Engineer: The surface this binder covers is a patch of helices and loops on a 3'-5' exonuclease from Variovorax sp. PCZ-1.

The target sequence is: DFDGMREGSKPTLIYVDSHPDAVTRLIREIKAQNSGQNALPLSAMLVLCGDKIKNRKSVWERLRSSLGDQHVWWFKLSKHPPGGYEEDYLRMAYLDTATGLEAAVVFLIGMEDILLGHRPLNLTDDEWRAEQEEARRKLYMAMTRAGQHLVLISADKLPDGIAASFELYSV

The starting minibinder, 82 residues long, is: MSEEELFYNRVWLAYFIFKLLRPLLENEARRRKVMELILALFRGLEKEGEVRAEFEREAAEPEFTAESLERAIFRVGRELGR

Predicted structure:
Amino acid sequence: DFDGMREGSKPTLIYVDSHPDAVTRLIREIKAQNSGQNALPLSAMLVLCGDKIKNRKSVWERLRSSLGDQHVWWFKLSKHPPGGYEEDYLRMAYLDTATGLEAAVVFLIGMEDILLGHRPLNLTDDEWRAEQEEARRKLYMAMTRAGQHLVLISADKLPDGIAASFELYSV
Amino acid sequence: MSEEELFYNRVWLAYFIFKLLRPLLENEARRRKVMELILALFRGLEKEGEVRAEFEREAAEPEFTAESLERAIFRVGRELGR
């Protein structure tokens, strides 16, 4: 809650009803950025997936189906973009493999376990703290990859303190 | 995105980062480490030096706390955003 701050500069938070809906919305947002008068190329975009996202294969397959096989490169899964380096392609990656990647717009999907984490019964206080520190550091690193705009898509409601830093949208 | 719009975007991200990392601000060394992570958000912007000066002023106080970081972010967003 920062009086006098410009609201229109906030990164974007989009709530959806489910993880499959998060992928649907992701595709829509990518296409919106890729079209119109101020369209960005796909190469100016990056999709970062949380390491524990359960529908990763679905994200990969749905992006390829929607954008074309040659236009989606899962960074580190293959050495080279499918259509060659001269093609316009969207990069996607896990948080763990995102080191060195940058883009004008970064989409974050599958971050709920980092942001909402439940402590497993088998962890000590120190072990839990270490896990939280590592997960939060990964998220920090992901956010610094966005040169112009960050979009977080979440199937779960985030704590008010975290959500307050974002311009909020819903389905 | 204009330099001004990007600056405010980074201030909002700094607040998010502060809230995200607040549970880890248990000692001065960690507070300084988080301060540097926040300052990194402003690298390459025109006001980078002024932003650093605001944070260093808070860090120079005898009672450098988590609230010191929050105050610095407030001041940066309110005072330097022109």

How do they meet?

Analyst: Every structure and binding outcome here is a computational prediction, not a measurement. The binder's first helix makes most of the contact. Its Y8, W12 and Y15 lie against the target's N-terminal stretch, while F16, I17 and L20 cover a hydrophobic patch that includes target L139, Y140, M143 and I162. Target E133, R136 and R137 form a charged rim.

Engineer: The starting design is our running best. How would you describe the impact of E4R with E5R on binding?

Analyst: Negligible, most likely, so neither mutation is kept. Binder E4 forms a salt bridge with target R6, which E5 only grazes. In the variant the binder shifts, both arginines meet target E7, and R4 forms a salt bridge with it. One charge pair may simply replace another.

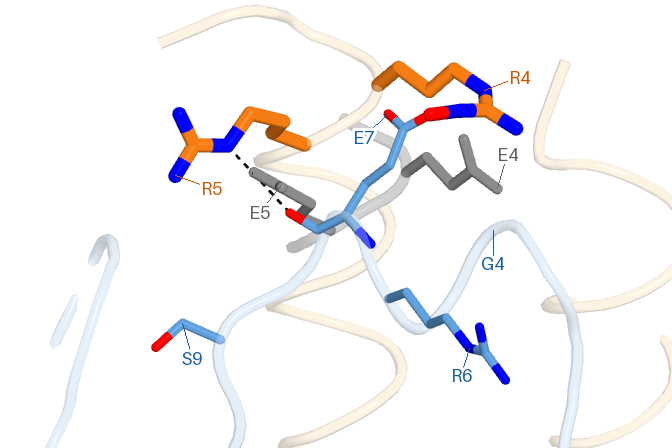
E4R and E5R, with old side chains gray, new ones orange, and target G4, R6, E7 and S9 blue. These views use one predicted model apiece and draw its polar contacts as dashes; the discussion ignores those that don't recur across predictions.

Engineer: What does I17K do to affinity?

Analyst: It lowers predicted affinity, so I17 stays. The isoleucine rests on target Y140 and M143, whereas the lysine variant has no reliable placement. Burying a charge against that hydrophobic surface is probably costly.

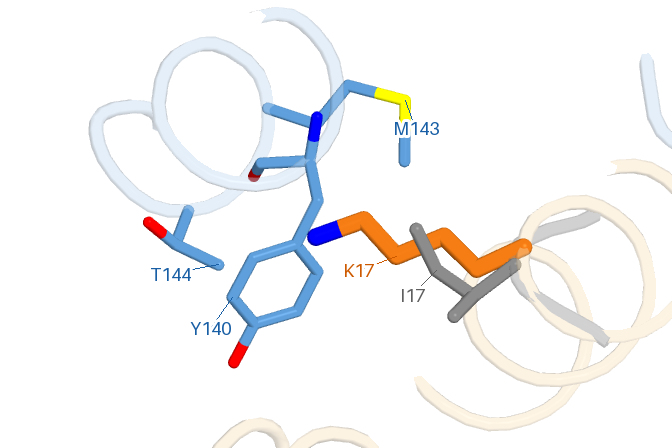
I17K laid onto the earlier design's pose, with target Y140, M143 and T144.

Engineer: What is the net effect of N9Q?

Analyst: A net loss in predicted binding, so it is dropped. Binder N9 hydrogen-bonds to the backbone of target S9, and with glutamine the docking becomes uncertain. The extra methylene may carry the amide past its partner.

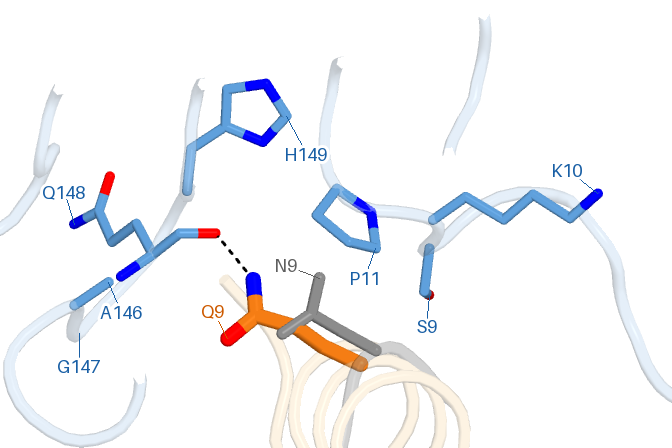
N9Q with target S9, K10, P11 and the loop from A146 to H149.

Engineer: Assume M1H is introduced. Is binding predicted to drop?

Analyst: Yes, it is predicted to drop, and M1 stays. This methionine at the binder's tip leans on target Q148. The histidine variant has no dependable pose, and that small contact does little to explain why.

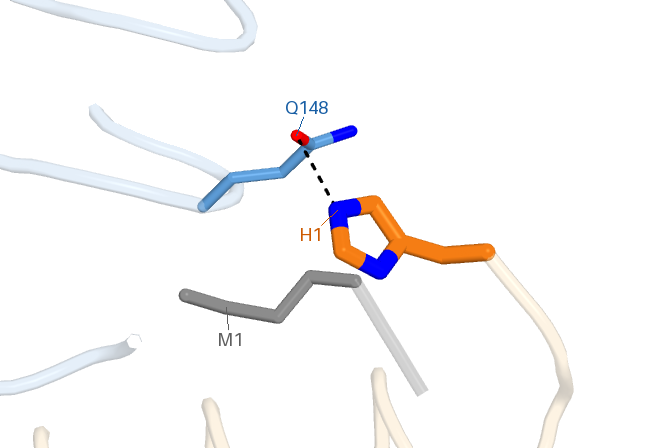
M1H beside target Q148.

Engineer: Would the K19H variant be preferred over the running best?

Analyst: Yes, it is predicted to bind far better and becomes the running best. On the first helix, K19 hardly reaches target G161, while histidine sits against both G161 and I162. Binder L13 also gains contact with target M143, and the backbone of binder E5 bonds to target S9. A compact ring plausibly suits this edge of the hydrophobic patch better than a flexible, charged chain.

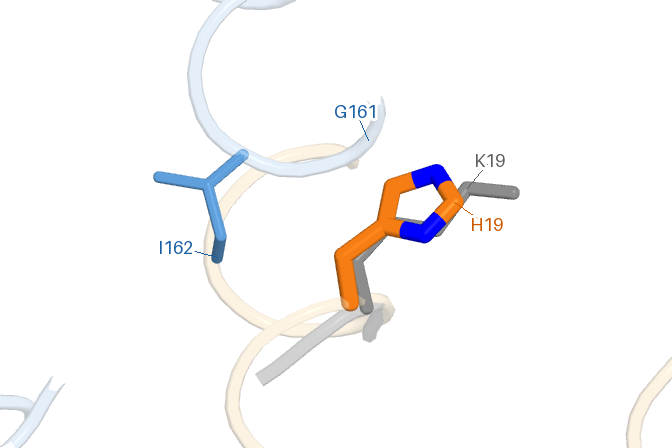
K19H with target G161 and I162.

Engineer: With H19 in place, how would you describe the impact of L37R?

Analyst: Strongly negative, by the prediction, so L37 stays. This second-helix leucine lies against target Y140 and hydrogen-bonds to it through its own backbone. Arginine still touches Y140, but loses that bond and brings a positive charge near target R137, which probably repels it.

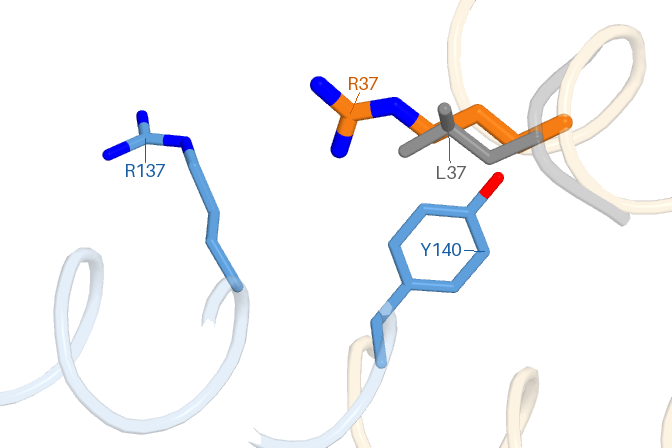
L37R with target R137 and Y140.

Engineer: What does L6E do to affinity?

Analyst: It sharply lowers computed affinity and is discarded. Binder L6, on the first helix, only brushes target G147, and the glutamate variant cannot be placed with confidence. So slight a contact doesn't explain so large a loss.

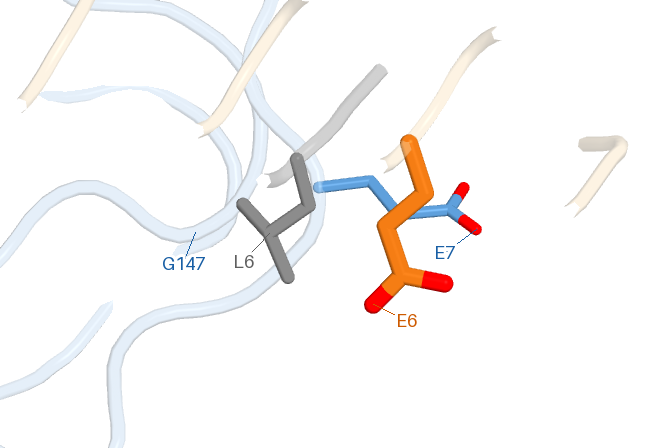
L6E with target E7 and G147.

Engineer: What is the net effect when the running best takes F16H?

Analyst: A large predicted loss, so F16 stays. The phenylalanine nestles among target M143, I162 and F166, with its backbone bonded to target S165. Histidine leaves no convincing pose, presumably because a smaller, more polar ring fills this hydrophobic hollow poorly.

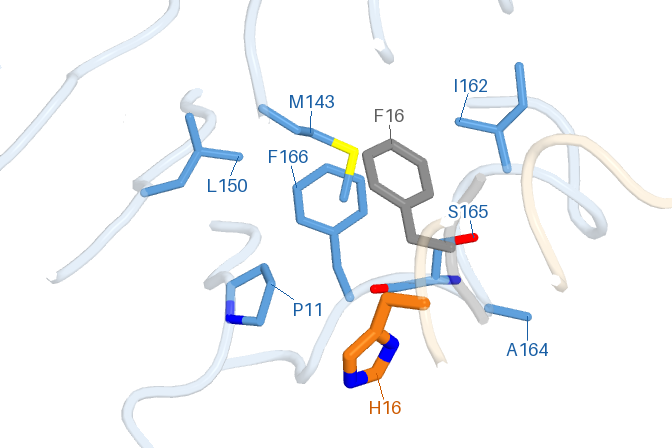
F16H among target M143, L150, I162, S165 and F166.

Engineer: Suppose L21F is introduced. Is binding predicted to drop?

Analyst: No, it's predicted to rise greatly, and F21 joins H19 in the running best. Leucine at this first-helix position touches target R136, while phenylalanine spans R136 and Y140. Binder L24 also gains contact with R136. The broad ring likely helps by covering both the arginine's long side chain and the tyrosine.

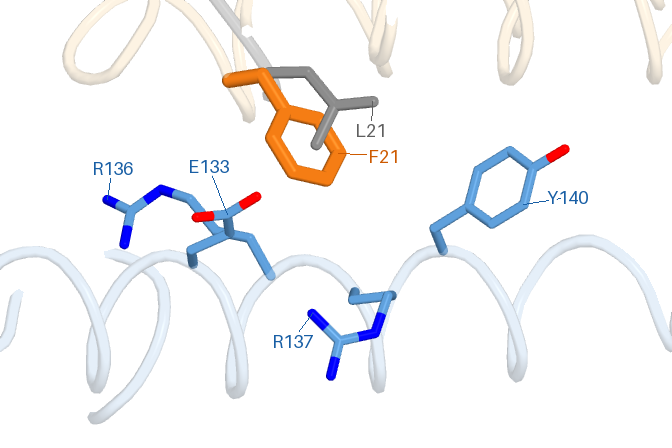
L21F with target E133, R136, R137 and Y140.

Engineer: Would R10A be preferred for engaging the target?

Analyst: No, the running best is expected to bind far better. Binder R10 only skims target A146 and G147, and alanine makes no lasting contact. Nearby on the first helix, Y8 loses target R6, while N9 loses its hydrogen bond and W12 its packing with target S9. The arginine may help keep this stretch seated.

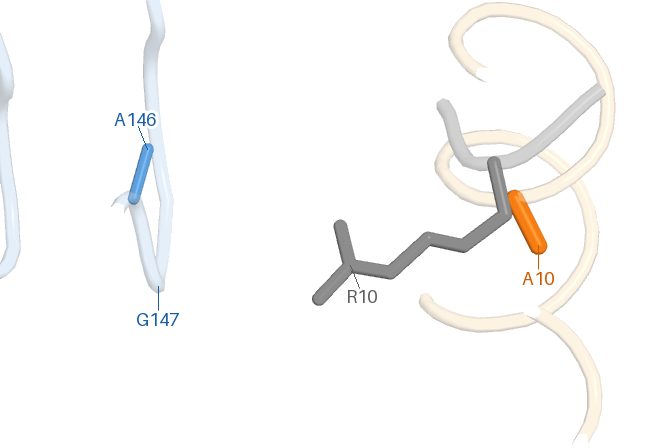
R10A with target A146 and G147.

Engineer: How would you describe the impact of K33E?

Analyst: Negligible, as modelled, so K33 stays. This second-helix lysine sits near the like charge of target R137, and glutamate turns that into a salt bridge. However, binder R30 now lies close to R137, which may cancel the benefit.

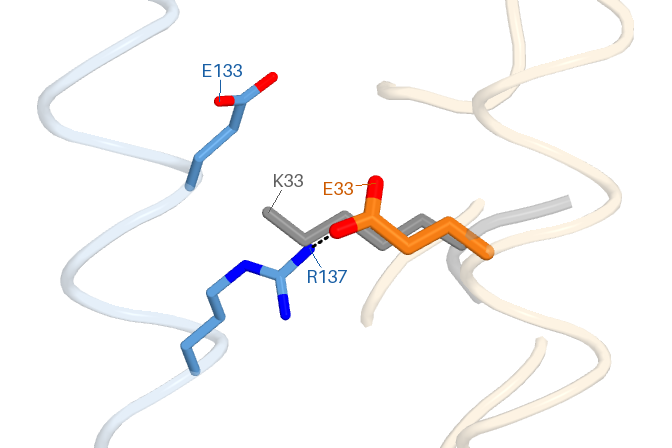
K33E with target E133 and R137.

Engineer: What does F74L do to affinity?

Analyst: Nothing meaningful; predicted affinity holds steady and F74 stays. On the fourth helix, phenylalanine lightly touches target D1 and F2. Leucine settles against F2 and binder R78 bonds to the backbone of D1, but binder F16 loses target L139. The exchange appears to be even.

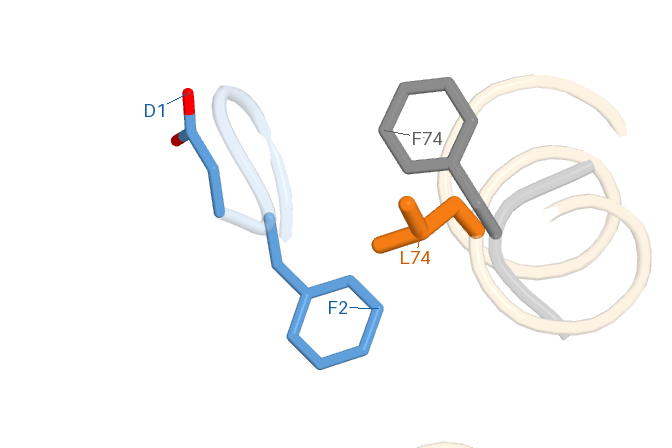
F74L with target D1 and F2.

Engineer: What is the net effect of a trial combining I17A and L24E?

Analyst: A net gain in predicted binding, and both mutations enter the running best. Alanine keeps position 17's contact with target M143 but gives up Y140, which binder L41 now touches. At the end of the first helix, L24 lies on target Q132, E133 and R136. Glutamate there forms salt bridges with R136 and R137, despite the nearby negative charge of E133.

Binder P23 also meets target R136, while L20 loses its backbone bond to R136 and L13 loses target M143. The salt bridges are a plausible source of the gain, but neither mutation is tested alone, so neither can take the credit.

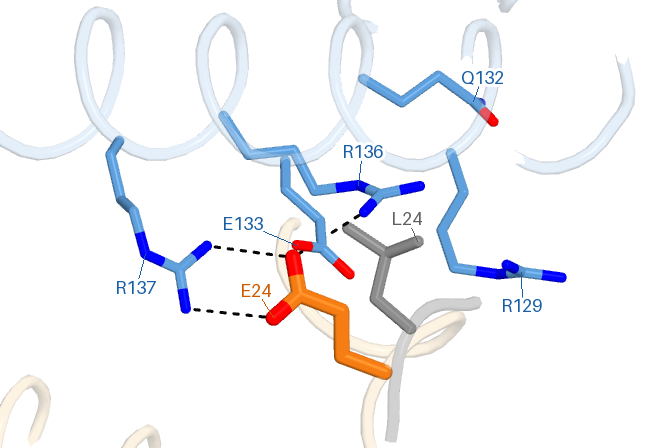
L24E with target R129, Q132, E133, R136 and R137.

Engineer: Assume G77A is added. Is binding predicted to drop?

Analyst: No, it's predicted to stay level, so G77 remains. This fourth-helix glycine scarcely meets target F2 and M5. Alanine rests against F2, as binder I73 now does, but extra packing on the target's terminal loop seems to add little.

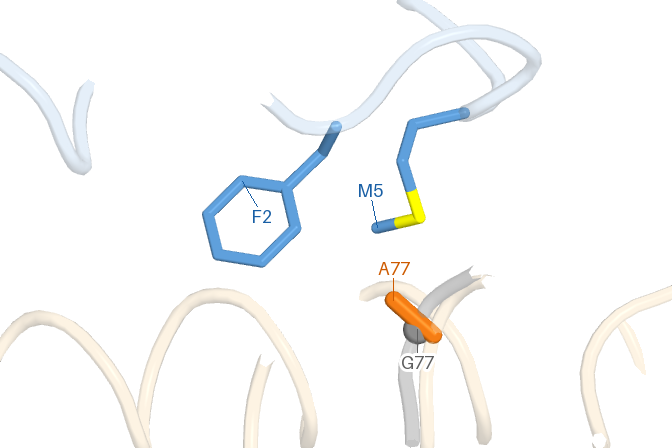
G77A with target F2 and M5.

Engineer: Would the L20Y variant be preferred?

Analyst: No, the running best binds far better in the prediction. Binder L20 fits among target R136, L139 and Y140, and with tyrosine no trustworthy pose emerges. The space is probably too tight for a larger ring carrying a polar hydroxyl.

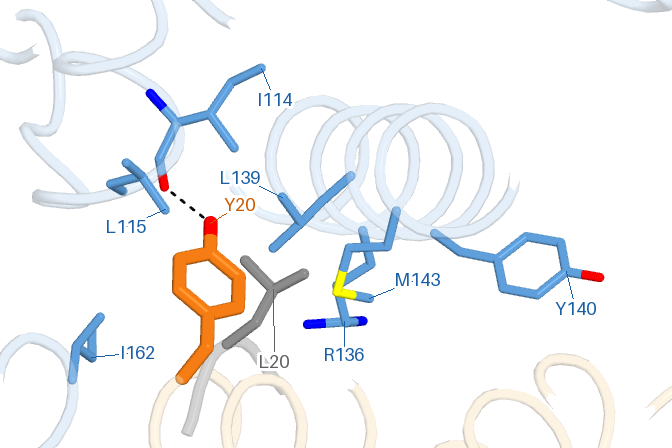
L20Y among target I114, L115, R136, L139, Y140, M143 and I162.

Engineer: How would you describe the impact of L6F?

Analyst: Strongly negative for predicted binding, so L6 stays. Like leucine, phenylalanine only grazes target G147, but the binder shifts. Despite new contacts, such as binder W12 with target Y169, E4 loses its salt bridge to target R6, and E5 and N9 lose their hydrogen bonds to target S9. Since glutamate also fares badly here, leucine may help position the helix indirectly.

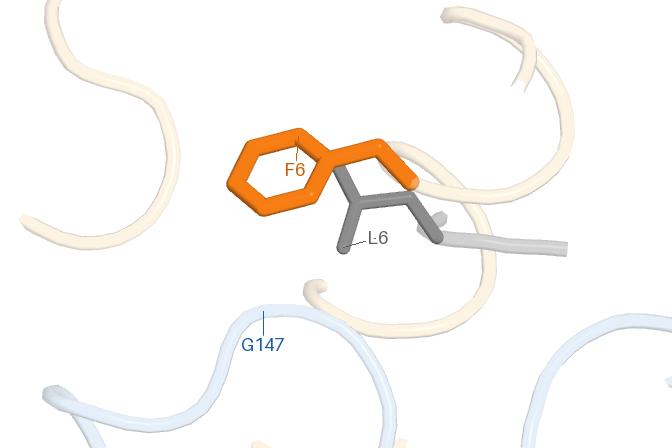
L6F beside target G147.

Engineer: What do Y15F and R30G together do to affinity?

Analyst: They lower modelled affinity greatly, and neither is kept. Binder Y15 lies on target F2, whereas phenylalanine meets target M5 and Y169. On the second helix, glycine removes R30's salt bridge with target E133. The hydrogen bonds from binder E5 and N9 to target S9 also disappear. Either mutation, or both, could be responsible.

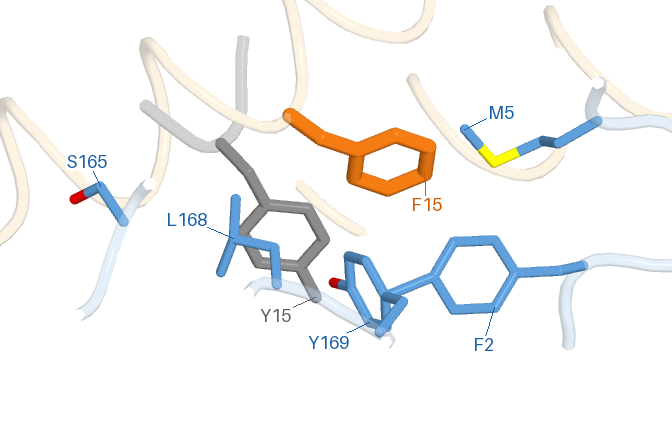
Y15F with target F2, M5, S165, L168 and Y169.

Engineer: Which design comes out best overall?

Analyst: The one carrying I17A, K19H, L21F and L24E. It is predicted to bind far better than the starting design, with a confidently modelled interface.

Its sequence is: MSEEELFYNRVWLAYFAFHLFRPELENEARRRKVMELILALFRGLEKEGEVRAEFEREAAEPEFTAESLERAIFRVGRELGR

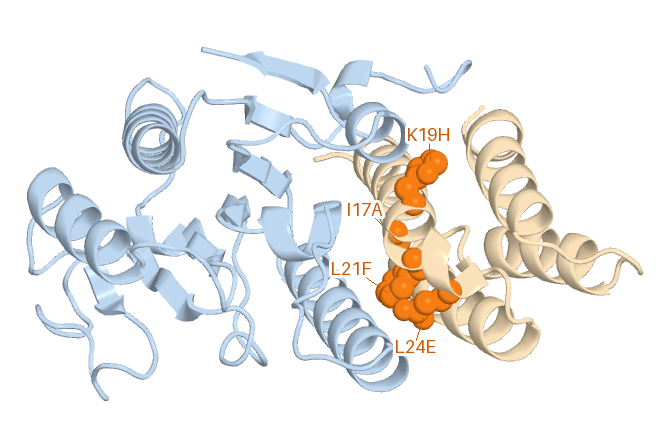
The whole final complex, with the target pale blue, the binder pale orange, and the side chains that differ from the start as orange spheres.

Engineer: What does this target want from a binder?

Analyst: The predictions favor a first helix with a closely fitted hydrophobic center: phenylalanine at 16 and leucine at 20, covering the patch around target L139 and M143. They favor rings at its edges, with histidine at 19 against target G161 and I162, and phenylalanine at 21 across target R136 and Y140. Alanine at 17 and glutamate at 24, the latter facing target R136 and R137, are favored as a pair.

They also favor keeping binder N9's short amide at target S9 and L37 on target Y140, along with M1, L6 and R10 despite their modest contacts. Binder Y15 and R30 are best retained until tested separately. Binder Y8 and W12 cover the target's N-terminal stretch, though no trial varies them.

The changes to avoid are a positive charge at 17 or 37, a polar ring at 16 and a bulky one at 20. Charge reversals at 4 and 5 or at 33, and extra packing on target F2 from the fourth helix, bring no predicted gain.